The target was small archaeal modifier protein 2 from Methanosarcinaceae: MSKKVHVRIQAGALCGAMEEISEQTVEIGENLTYENLLDILGINDGTVIVLNEGNAVPLDGIISSDKLTVMRVVSGG

The starting binder was a 114-residue nanobody (VHH): QVQLQESGGGLVQAGGSLRLSCAASGSISSDAIVGWYRQAPGKQREFVAISVGDFRMYAGSVKGRFTISRDNAKNTVYLQMNSLEPEDTAVYYCNVRQGKSSYWGQGTQVTVSA

The predicted pose of the binder on its target:
Amino acid sequence: MSKKVHVRIQAGALCGAMEEISEQTVEIGENLTYENLLDILGINDGTVIVLNEGNAVPLDGIISSDKLTVMRVVSGG
Amino acid sequence: QVQLQESGGGLVQAGGSLRLSCAASGSISSDAIVGWYRQAPGKQREFVAISVGDFRMYAGSVKGRFTISRDNAKNTVYLQMNSLEPEDTAVYYCNVRQGKSSYWGQGTQVTVSA
């Protein structure tokens, strides 16, 4: 059984550039972690914060929402 | 390789304060994402506070009462916890993410009695 997760990727204030937003929907398995999702998206775990309804999540947790924000927080990347 | 050690937990009455420390065995990059998470019995680990550069973010339930900080010279991350409530009772973990690595401490117990 798979589920769809809407992922919004945005630059955070630390980048100093105009915000750029991209959005996509990803189908995932029921036991996928946030860090697994970042790997699928090709995003370096050490450069982002993942938000669920405005709250950061521990990346080793199982994805429990159908909407997520990935916020880039490390500049110079 | 970075090892993290939390300290400063304990038993405190509601309304009290505690300061948690997370000492790192090696350098923490200025770009590292540092944070505090907590886990109460029977619950999943939840976000408390995160810091990267000048950016800070707090869980809604602790905003205004908890403050994350770091002392780069001592390779230490802090969590100042004020106006503690019984609902804050949990094991508190610090986390450091830098490069492709994520490091967790072993946790420190905080118990807030009514």
């Amino acid at each position: 059984m798979s589920k769809k997760v809407h992922v919004r990727i945005q630059a955070g204030a630390l980048c100093g550039a105009m915000e750029e937003i991209s959005e996509q929907t990803v189908e995932i398995g029921e036991n996928l972690t946030y860090e697994n999702l970042l790997d699928i998206l090709g995003i370096n775990d050490g450069t982002v914060i993942v938000l669920n309804e405005g709250n950061a999540v521990p990346l080793d947790g199982i994805i429990s929402s159908d909407k997520l924000t990935v916020m880039r927080v490390v500049s110079g990347g | 390789q970075v090892q993290l050690q939390e300290s400063g937990g304990g038993l405190v009455q509601a309304g009290g304060s505690l300061r948690l420390s997370c000492a790192a065995s090696g350098s923490i990059s200025s770009d590292a994402i540092v944070g505090w998470y907590r886990q109460a019995p029977g619950k999943q680990r939840e976000f408390v506070a995160i810091s990267v550069g000048d950016f800070r973010m707090y869980a809604g339930s602790v905003k205004g009462r908890f403050t994350i900080s770091r002392d780069n010279a001592k390779n230490t991350v802090y969590l100042q916890m004020n106006s503690l409530e019984p609902e804050d009772t949990a094991v508190y973990y610090c986390n450091v993410r830098q490069g492709k690595s994520s490091y967790w401490g072993q946790g420190t117990q905080v118990t807030v009695s009514a």

The site centered on the target's stretch from D45 to L51. Hydrophobic L14, M71, V73 and V74 adjoined it, as did a loop carrying A56, P58, L59 and D60, and the acidic helix residues E35 and D39. The starting nanobody set CDR1 and CDR2 against the hydrophobic surface, laid framework residues Y37, F47 and W104 along the loop, and reached the target backbone with R97 of CDR3. Numbering is sequential along each chain and follows no antibody scheme.

All structures and binding outcomes here were computed predictions, not measurements. Each candidate was built from, and compared with, the best design so far, called the incumbent.

The first candidate combined I to V at position 33 with S to H at position 102. In CDR1, I33 had rested against target G46, T47, V48 and V73, while S102 in CDR3 had no stable partner. The pair outperformed the start by a wide margin in silico and became the incumbent. V33 only grazed target I49, but H102 hydrogen-bonded to target E35 and lay against L59 and D60, and binder K100 gained a salt bridge to E35. The added CDR3 contacts offered a likely explanation, although the two mutations were not separated here.

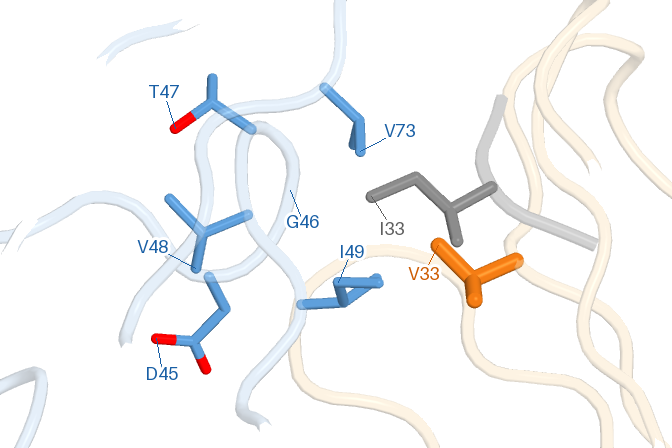
I to V at position 33 near target G46, T47, V48, I49 and V73, with the old side chain gray, the new one orange and target residues blue. Dashes in these pictures mark polar contacts in a single prediction; the text goes by what most predictions agree on, which may be fewer bonds.

Next came G to L at position 53, a CDR2 site with no lasting target contact. The mutation was predicted to be advantageous and was carried forward. L53 settled against target T47, V73 and V74, and its neighbor V52 gained contacts with target T47 and I49. Leucine probably helped by covering nonpolar surface that glycine, lacking a side chain, had left open.

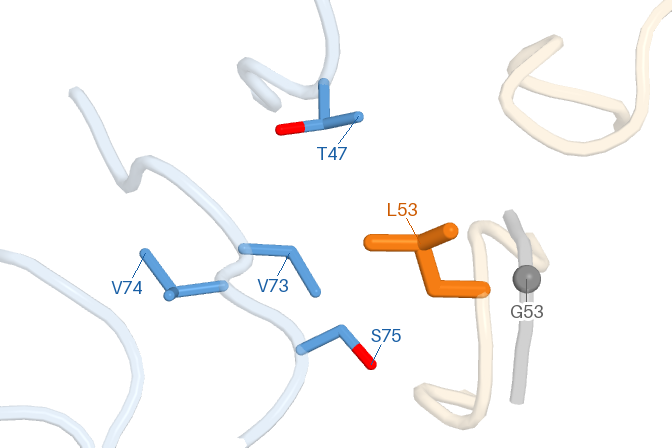
G to L at position 53, with target T47, V73, V74 and S75.

M to G at position 57 was then paired with R to K at position 97. M57 had touched target L51, while R97 had hydrogen-bonded to the backbone of target G46 and V48 and leaned on L59. This candidate severely underperformed in silico. No reliable binding pose emerged. Lysine keeps the charge but lacks arginine's spread of hydrogen-bond donors, and glycine gives up side-chain packing, so either loss could have been responsible.

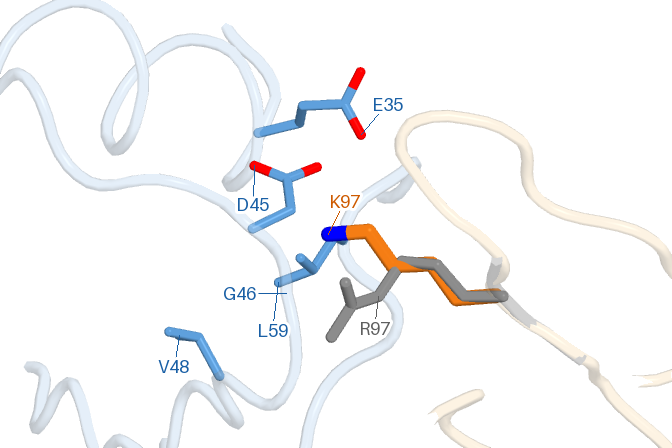
R to K at position 97, overlaid on the incumbent's pose, with target G46, V48 and L59.

At the base of CDR3, N to S at position 95 altered a residue that only brushed target P58. The change was predicted to be damaging. S95 made no consistent contact, although binder R97 gained a hydrogen bond to the target D45 backbone and K100 a salt bridge to target E35. The contacts did not readily explain the decline.

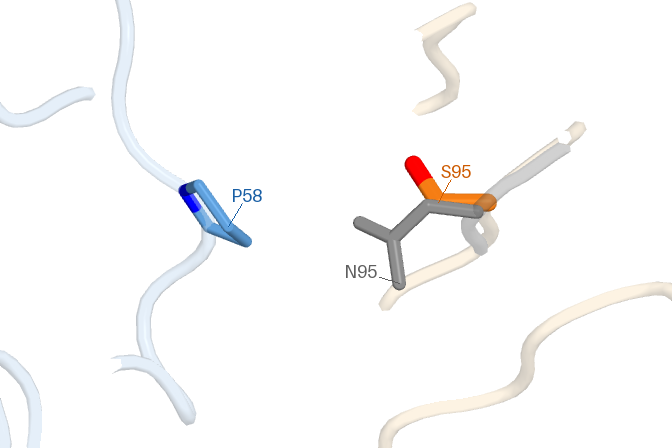
N to S at position 95, beside target P58.

Another candidate joined L to G at position 53 with R to F at position 97. L53 had covered target T47, V73 and V74, and R97 had held the backbone of target G46 and V48. The combination was predicted to be highly damaging, and the nanobody could not be placed with confidence. An earlier incumbent had managed with G53, so suspicion fell on phenylalanine, whose ring cannot donate arginine's hydrogen bonds.

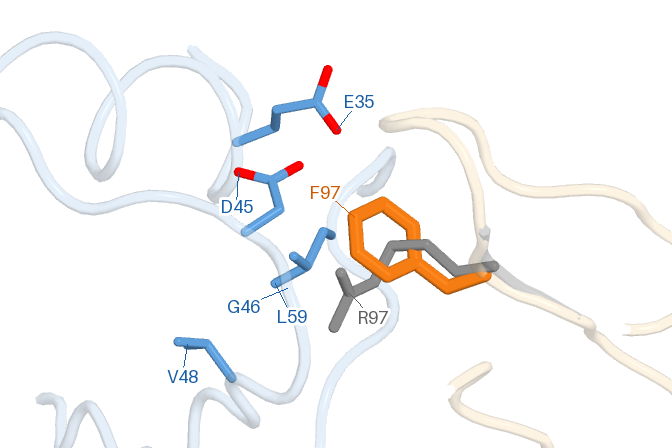
R to F at position 97, overlaid on the incumbent's pose, with target G46, V48 and L59.

D to S at position 31 came together with K to V at position 100. D31 in CDR1 had skimmed target T47, whereas K100 in CDR3 had lain against target E35 and formed salt bridges with D39 and D45. In silico, the candidate underperformed greatly, yielding no dependable pose. Removing a positive charge from this acidic patch was the likelier cause, though an effect of S31 could not be excluded.

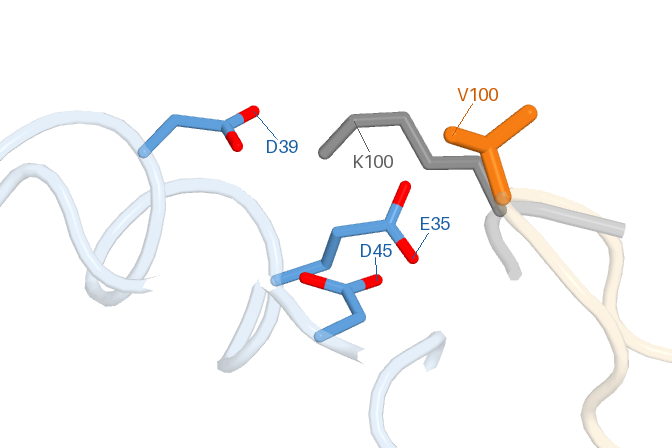
K to V at position 100, overlaid on the incumbent's pose, with target E35, D39 and D45.

M to V at position 57 shortened the CDR2 side chain that rested on target L51. It was predicted to be tolerated, with no clear gain, so the incumbent stayed. V57 lightly touched target I49 and G54, and binder V52 lost its contact with I49. Methionine's reach to L51 therefore seemed dispensable, at least when another hydrophobic residue took its place.

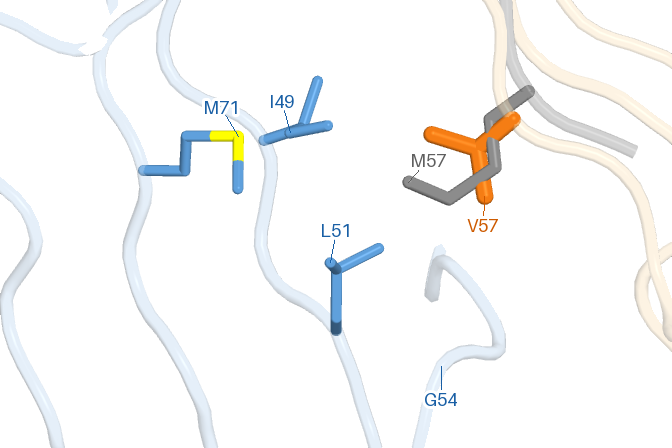
M to V at position 57, with target I49, L51, G54 and M71.

K to N at position 100 replaced only the lysine that met target E35, D39 and D45. This mutation was predicted to be severely damaging, and no credible arrangement of the complex was found. Asparagine is polar but short and neutral, which suggested that the acidic patch called for lysine's charge, its reach, or both.

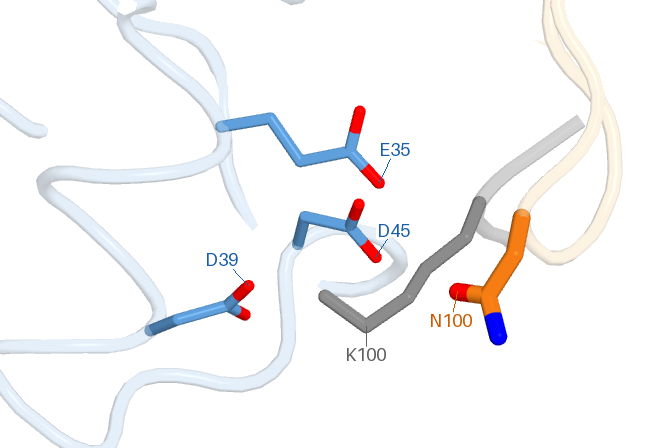
K to N at position 100, overlaid on the incumbent's pose, with target E35, D39 and D45.

In CDR2, I to V at position 50 trimmed a side chain lying against target I49 and A56. The candidate performed about as well as the incumbent in silico and did not replace it. V50 kept both partners, so a slightly smaller beta-branched hydrophobic residue apparently sufficed.

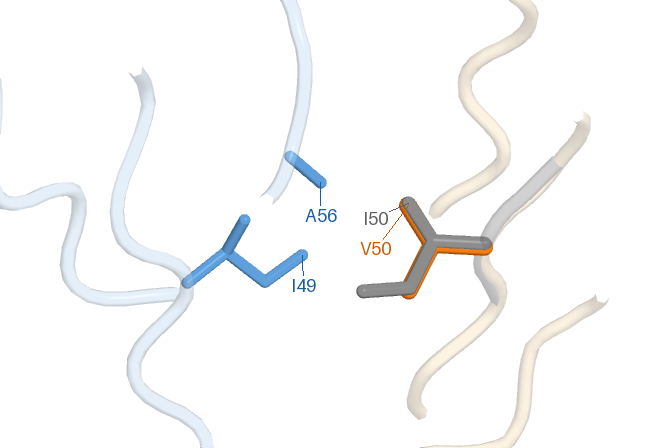
I to V at position 50, with target I49 and A56.

V to L at position 33 was combined with G to A at position 99. Both original residues had made only glancing contacts, V33 with target G46, T47 and V48, and G99 with target E35 and D45. Together the mutations were predicted to be very damaging. L33 grazed target V48 and I49, and A99 had no stable partner. Binder V52, L53 and K100 lost their packing against target I49, T47 and E35, respectively. Extra bulk at either position may have displaced the surrounding loops.

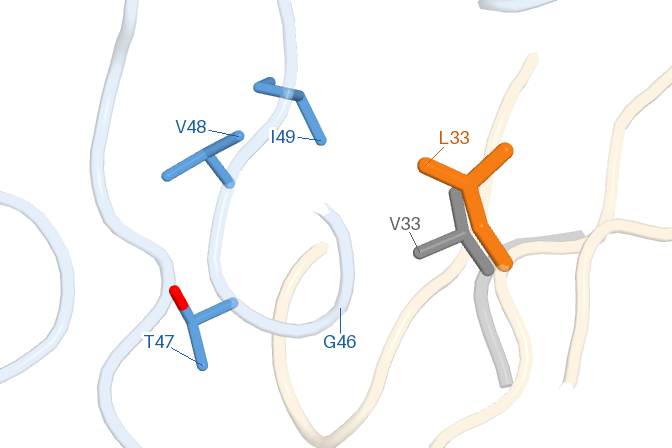
V to L at position 33, with target G46, T47, V48 and I49.

L to G at position 53 and H to S at position 102 restored two starting residues. L53 had contacted target T47, V73 and V74, and H102 had engaged target E35, L59 and D60. The result underperformed the incumbent by a large margin in silico. Neither replacement held a contact, and binder V52 came away from target T47 and I49. The drop appeared larger than the earlier gain from L53 alone, suggesting that H102 also contributed.

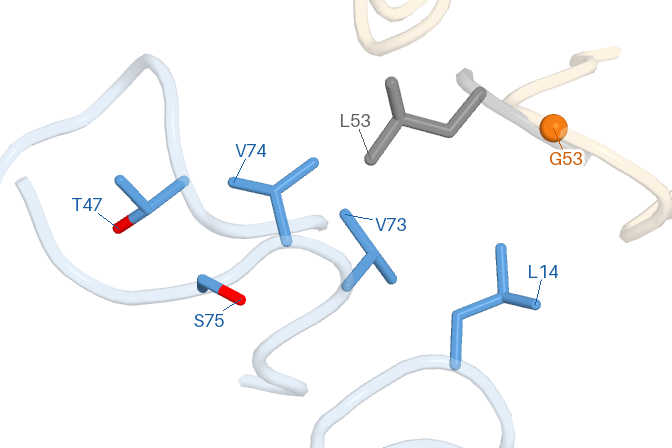
L to G at position 53, with target L14, T47, V73, V74 and S75.

Within CDR2, I to T at position 50 accompanied L to G at position 53. I50 had sat against target I49 and A56, and L53 against target T47, V73 and V74. The pair was predicted to be strongly damaging, leaving no trustworthy pose. Threonine resembles the tolerated valine in shape, so its hydroxyl may have suited this nonpolar spot poorly, compounding the loss of leucine.

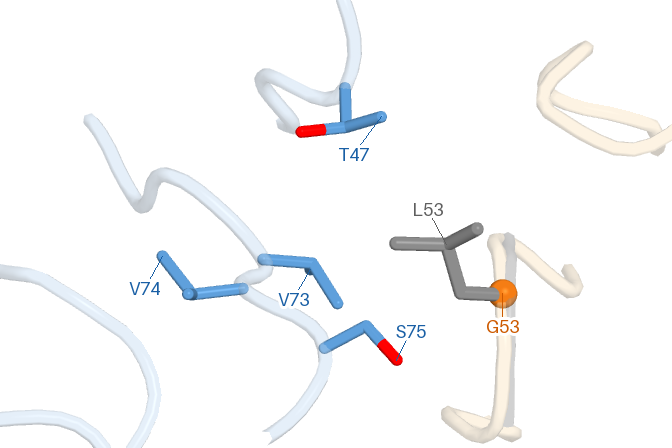
L to G at position 53, overlaid on the incumbent's pose, with target T47, V73, V74 and S75.

H to R at position 102 exchanged the ring that hydrogen-bonded to target E35 and lay on L59 and D60 for a long, positive side chain. The candidate underperformed heavily in silico. R102 formed salt bridges with target E35 and D45 but left L59 and D60, and binder K100 no longer rested on E35. Histidine's compact fit seemed to matter more than added charge, and arginine may have competed with K100.

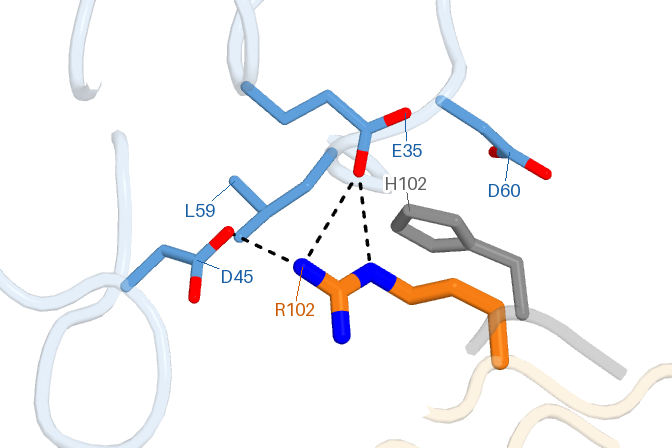
H to R at position 102, with target E35, D45, L59 and D60.

The next candidate carried D to Q at position 31 and I to L at position 50. D31 had been in marginal contact with target T47, and I50 had pressed on target I49 and A56. These mutations were predicted to be damaging. Q31 found no regular partner, and L50 kept only I49. Binder V52 lost target T47 and I49, and L53 also lost T47. Leucine's different branching may have shifted CDR2, but Q31 could have shared the blame.

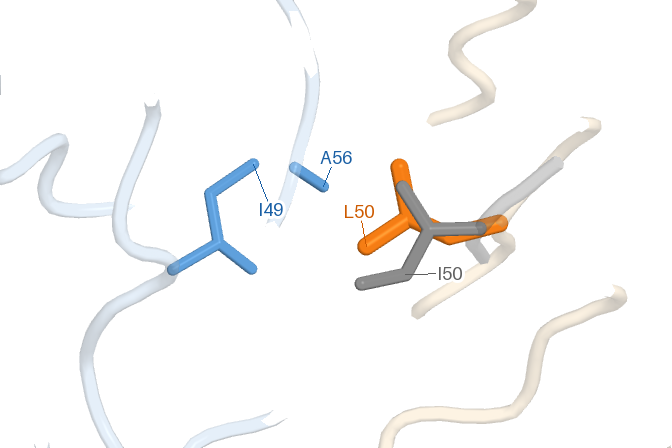
I to L at position 50, with target I49 and A56.

G to P at position 99 changed the CDR3 glycine that brushed target E35 and D45. In silico, this candidate underperformed sharply. P99 still grazed D45, but binder L53 lost target T47 and V73, and R97 traded its backbone hydrogen bond at target G46 for one at D45. Binder F55 picked up target A13. Proline's rigid backbone probably reshaped CDR3 and disturbed how the nanobody sat.

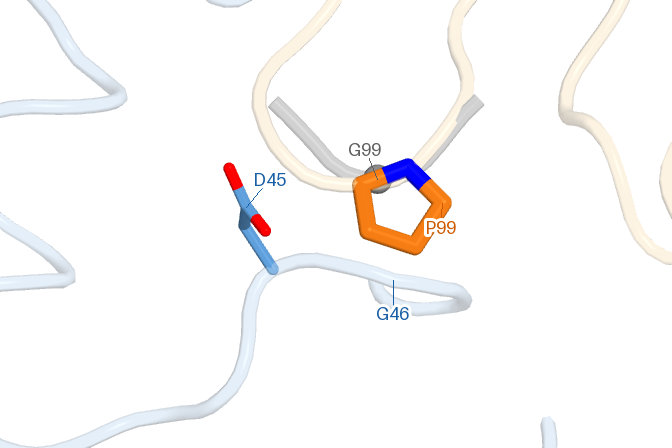
G to P at position 99, with target D45 and G46.

G to T at position 99 put a branched residue at the same site, on the fringe of target E35 and D45. It was predicted to be damaging, though less so than proline. T99 made no persistent contact, and binder R97 added a hydrogen bond to the target D45 backbone. The contacts gave no clear reason, but the loop may have needed a backbone shape most accessible to glycine.

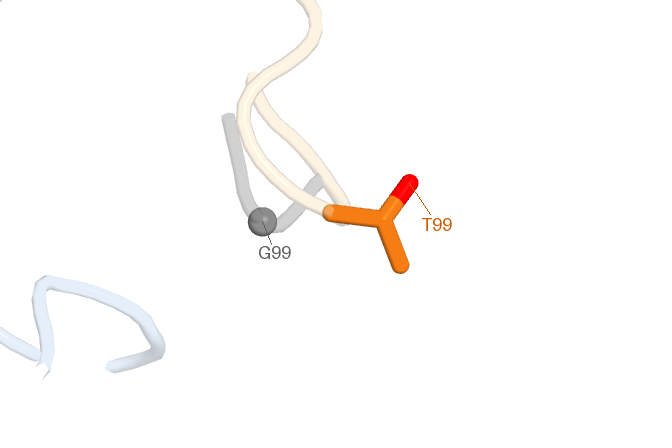
G to T at position 99, with no target residue near enough to be drawn.

F to L at position 55 was tried alongside K to N at position 100. F55 in CDR2 had nestled against target I49, M71 and V73, while K100 had bridged to target D39 and D45. The combination was predicted to be highly damaging, and its binding mode remained unresolved. N100 alone had produced a similar result, so the effect of losing the aromatic ring could not be judged.

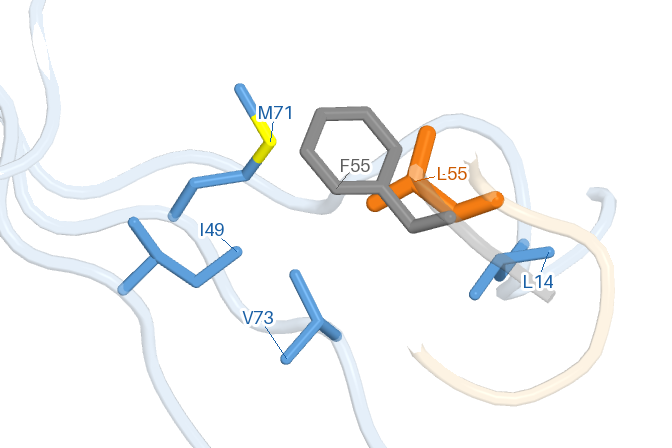
F to L at position 55, with target L14, I49, M71 and V73.

I to G at position 50 removed the side chain that met target I49 and A56. The candidate underperformed by a wide margin in silico. The nanobody adopted a different pose, in which G50 made only faint contact with target I40. Hydrophobic bulk here probably helped anchor the original arrangement.

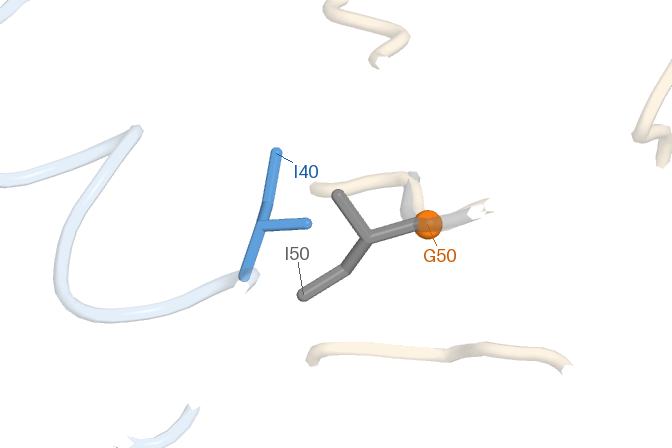
I to G at position 50, with the incumbent overlaid on the new pose and target I40 drawn.

The best design overall was the second candidate, carrying I to V at position 33, G to L at position 53 and S to H at position 102. It far outperformed the start in silico, and its interface was predicted with moderate confidence.

Its sequence was: QVQLQESGGGLVQAGGSLRLSCAASGSISSDAVVGWYRQAPGKQREFVAISVLDFRMYAGSVKGRFTISRDNAKNTVYLQMNSLEPEDTAVYYCNVRQGKSHYWGQGTQVTVSA

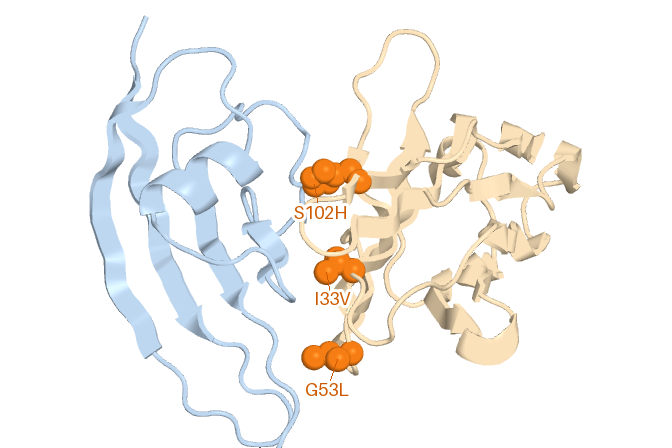
The final complex, with the target pale blue, the binder pale orange and side chains that differ from the start as orange spheres.

Taken together, the predictions favored a binder with a hydrophobic CDR2 and a closely fitted polar CDR3. In CDR2, that meant leucine at position 53 over target T47, V73 and V74, and isoleucine or valine at position 50 against target I49 and A56. Position 57 accepted methionine or valine. Binder V52 and F55 extended this surface, and framework Y37, F47 and W104 lined the target loop around A56 and P58, although none of these was tested alone.

In CDR3, the predictions favored lysine at position 100 for target D39 and D45, and histidine at position 102 for target E35, L59 and D60. Arginine at position 97 appeared important for bonding to the target backbone, though it was only ever changed in pairs. G99 and N95 were preferred despite their slight contacts. The models argued against neutral residues at position 100, arginine at 102, larger or stiffer residues at 99, and stripping the hydrophobic side chains from positions 50 and 53.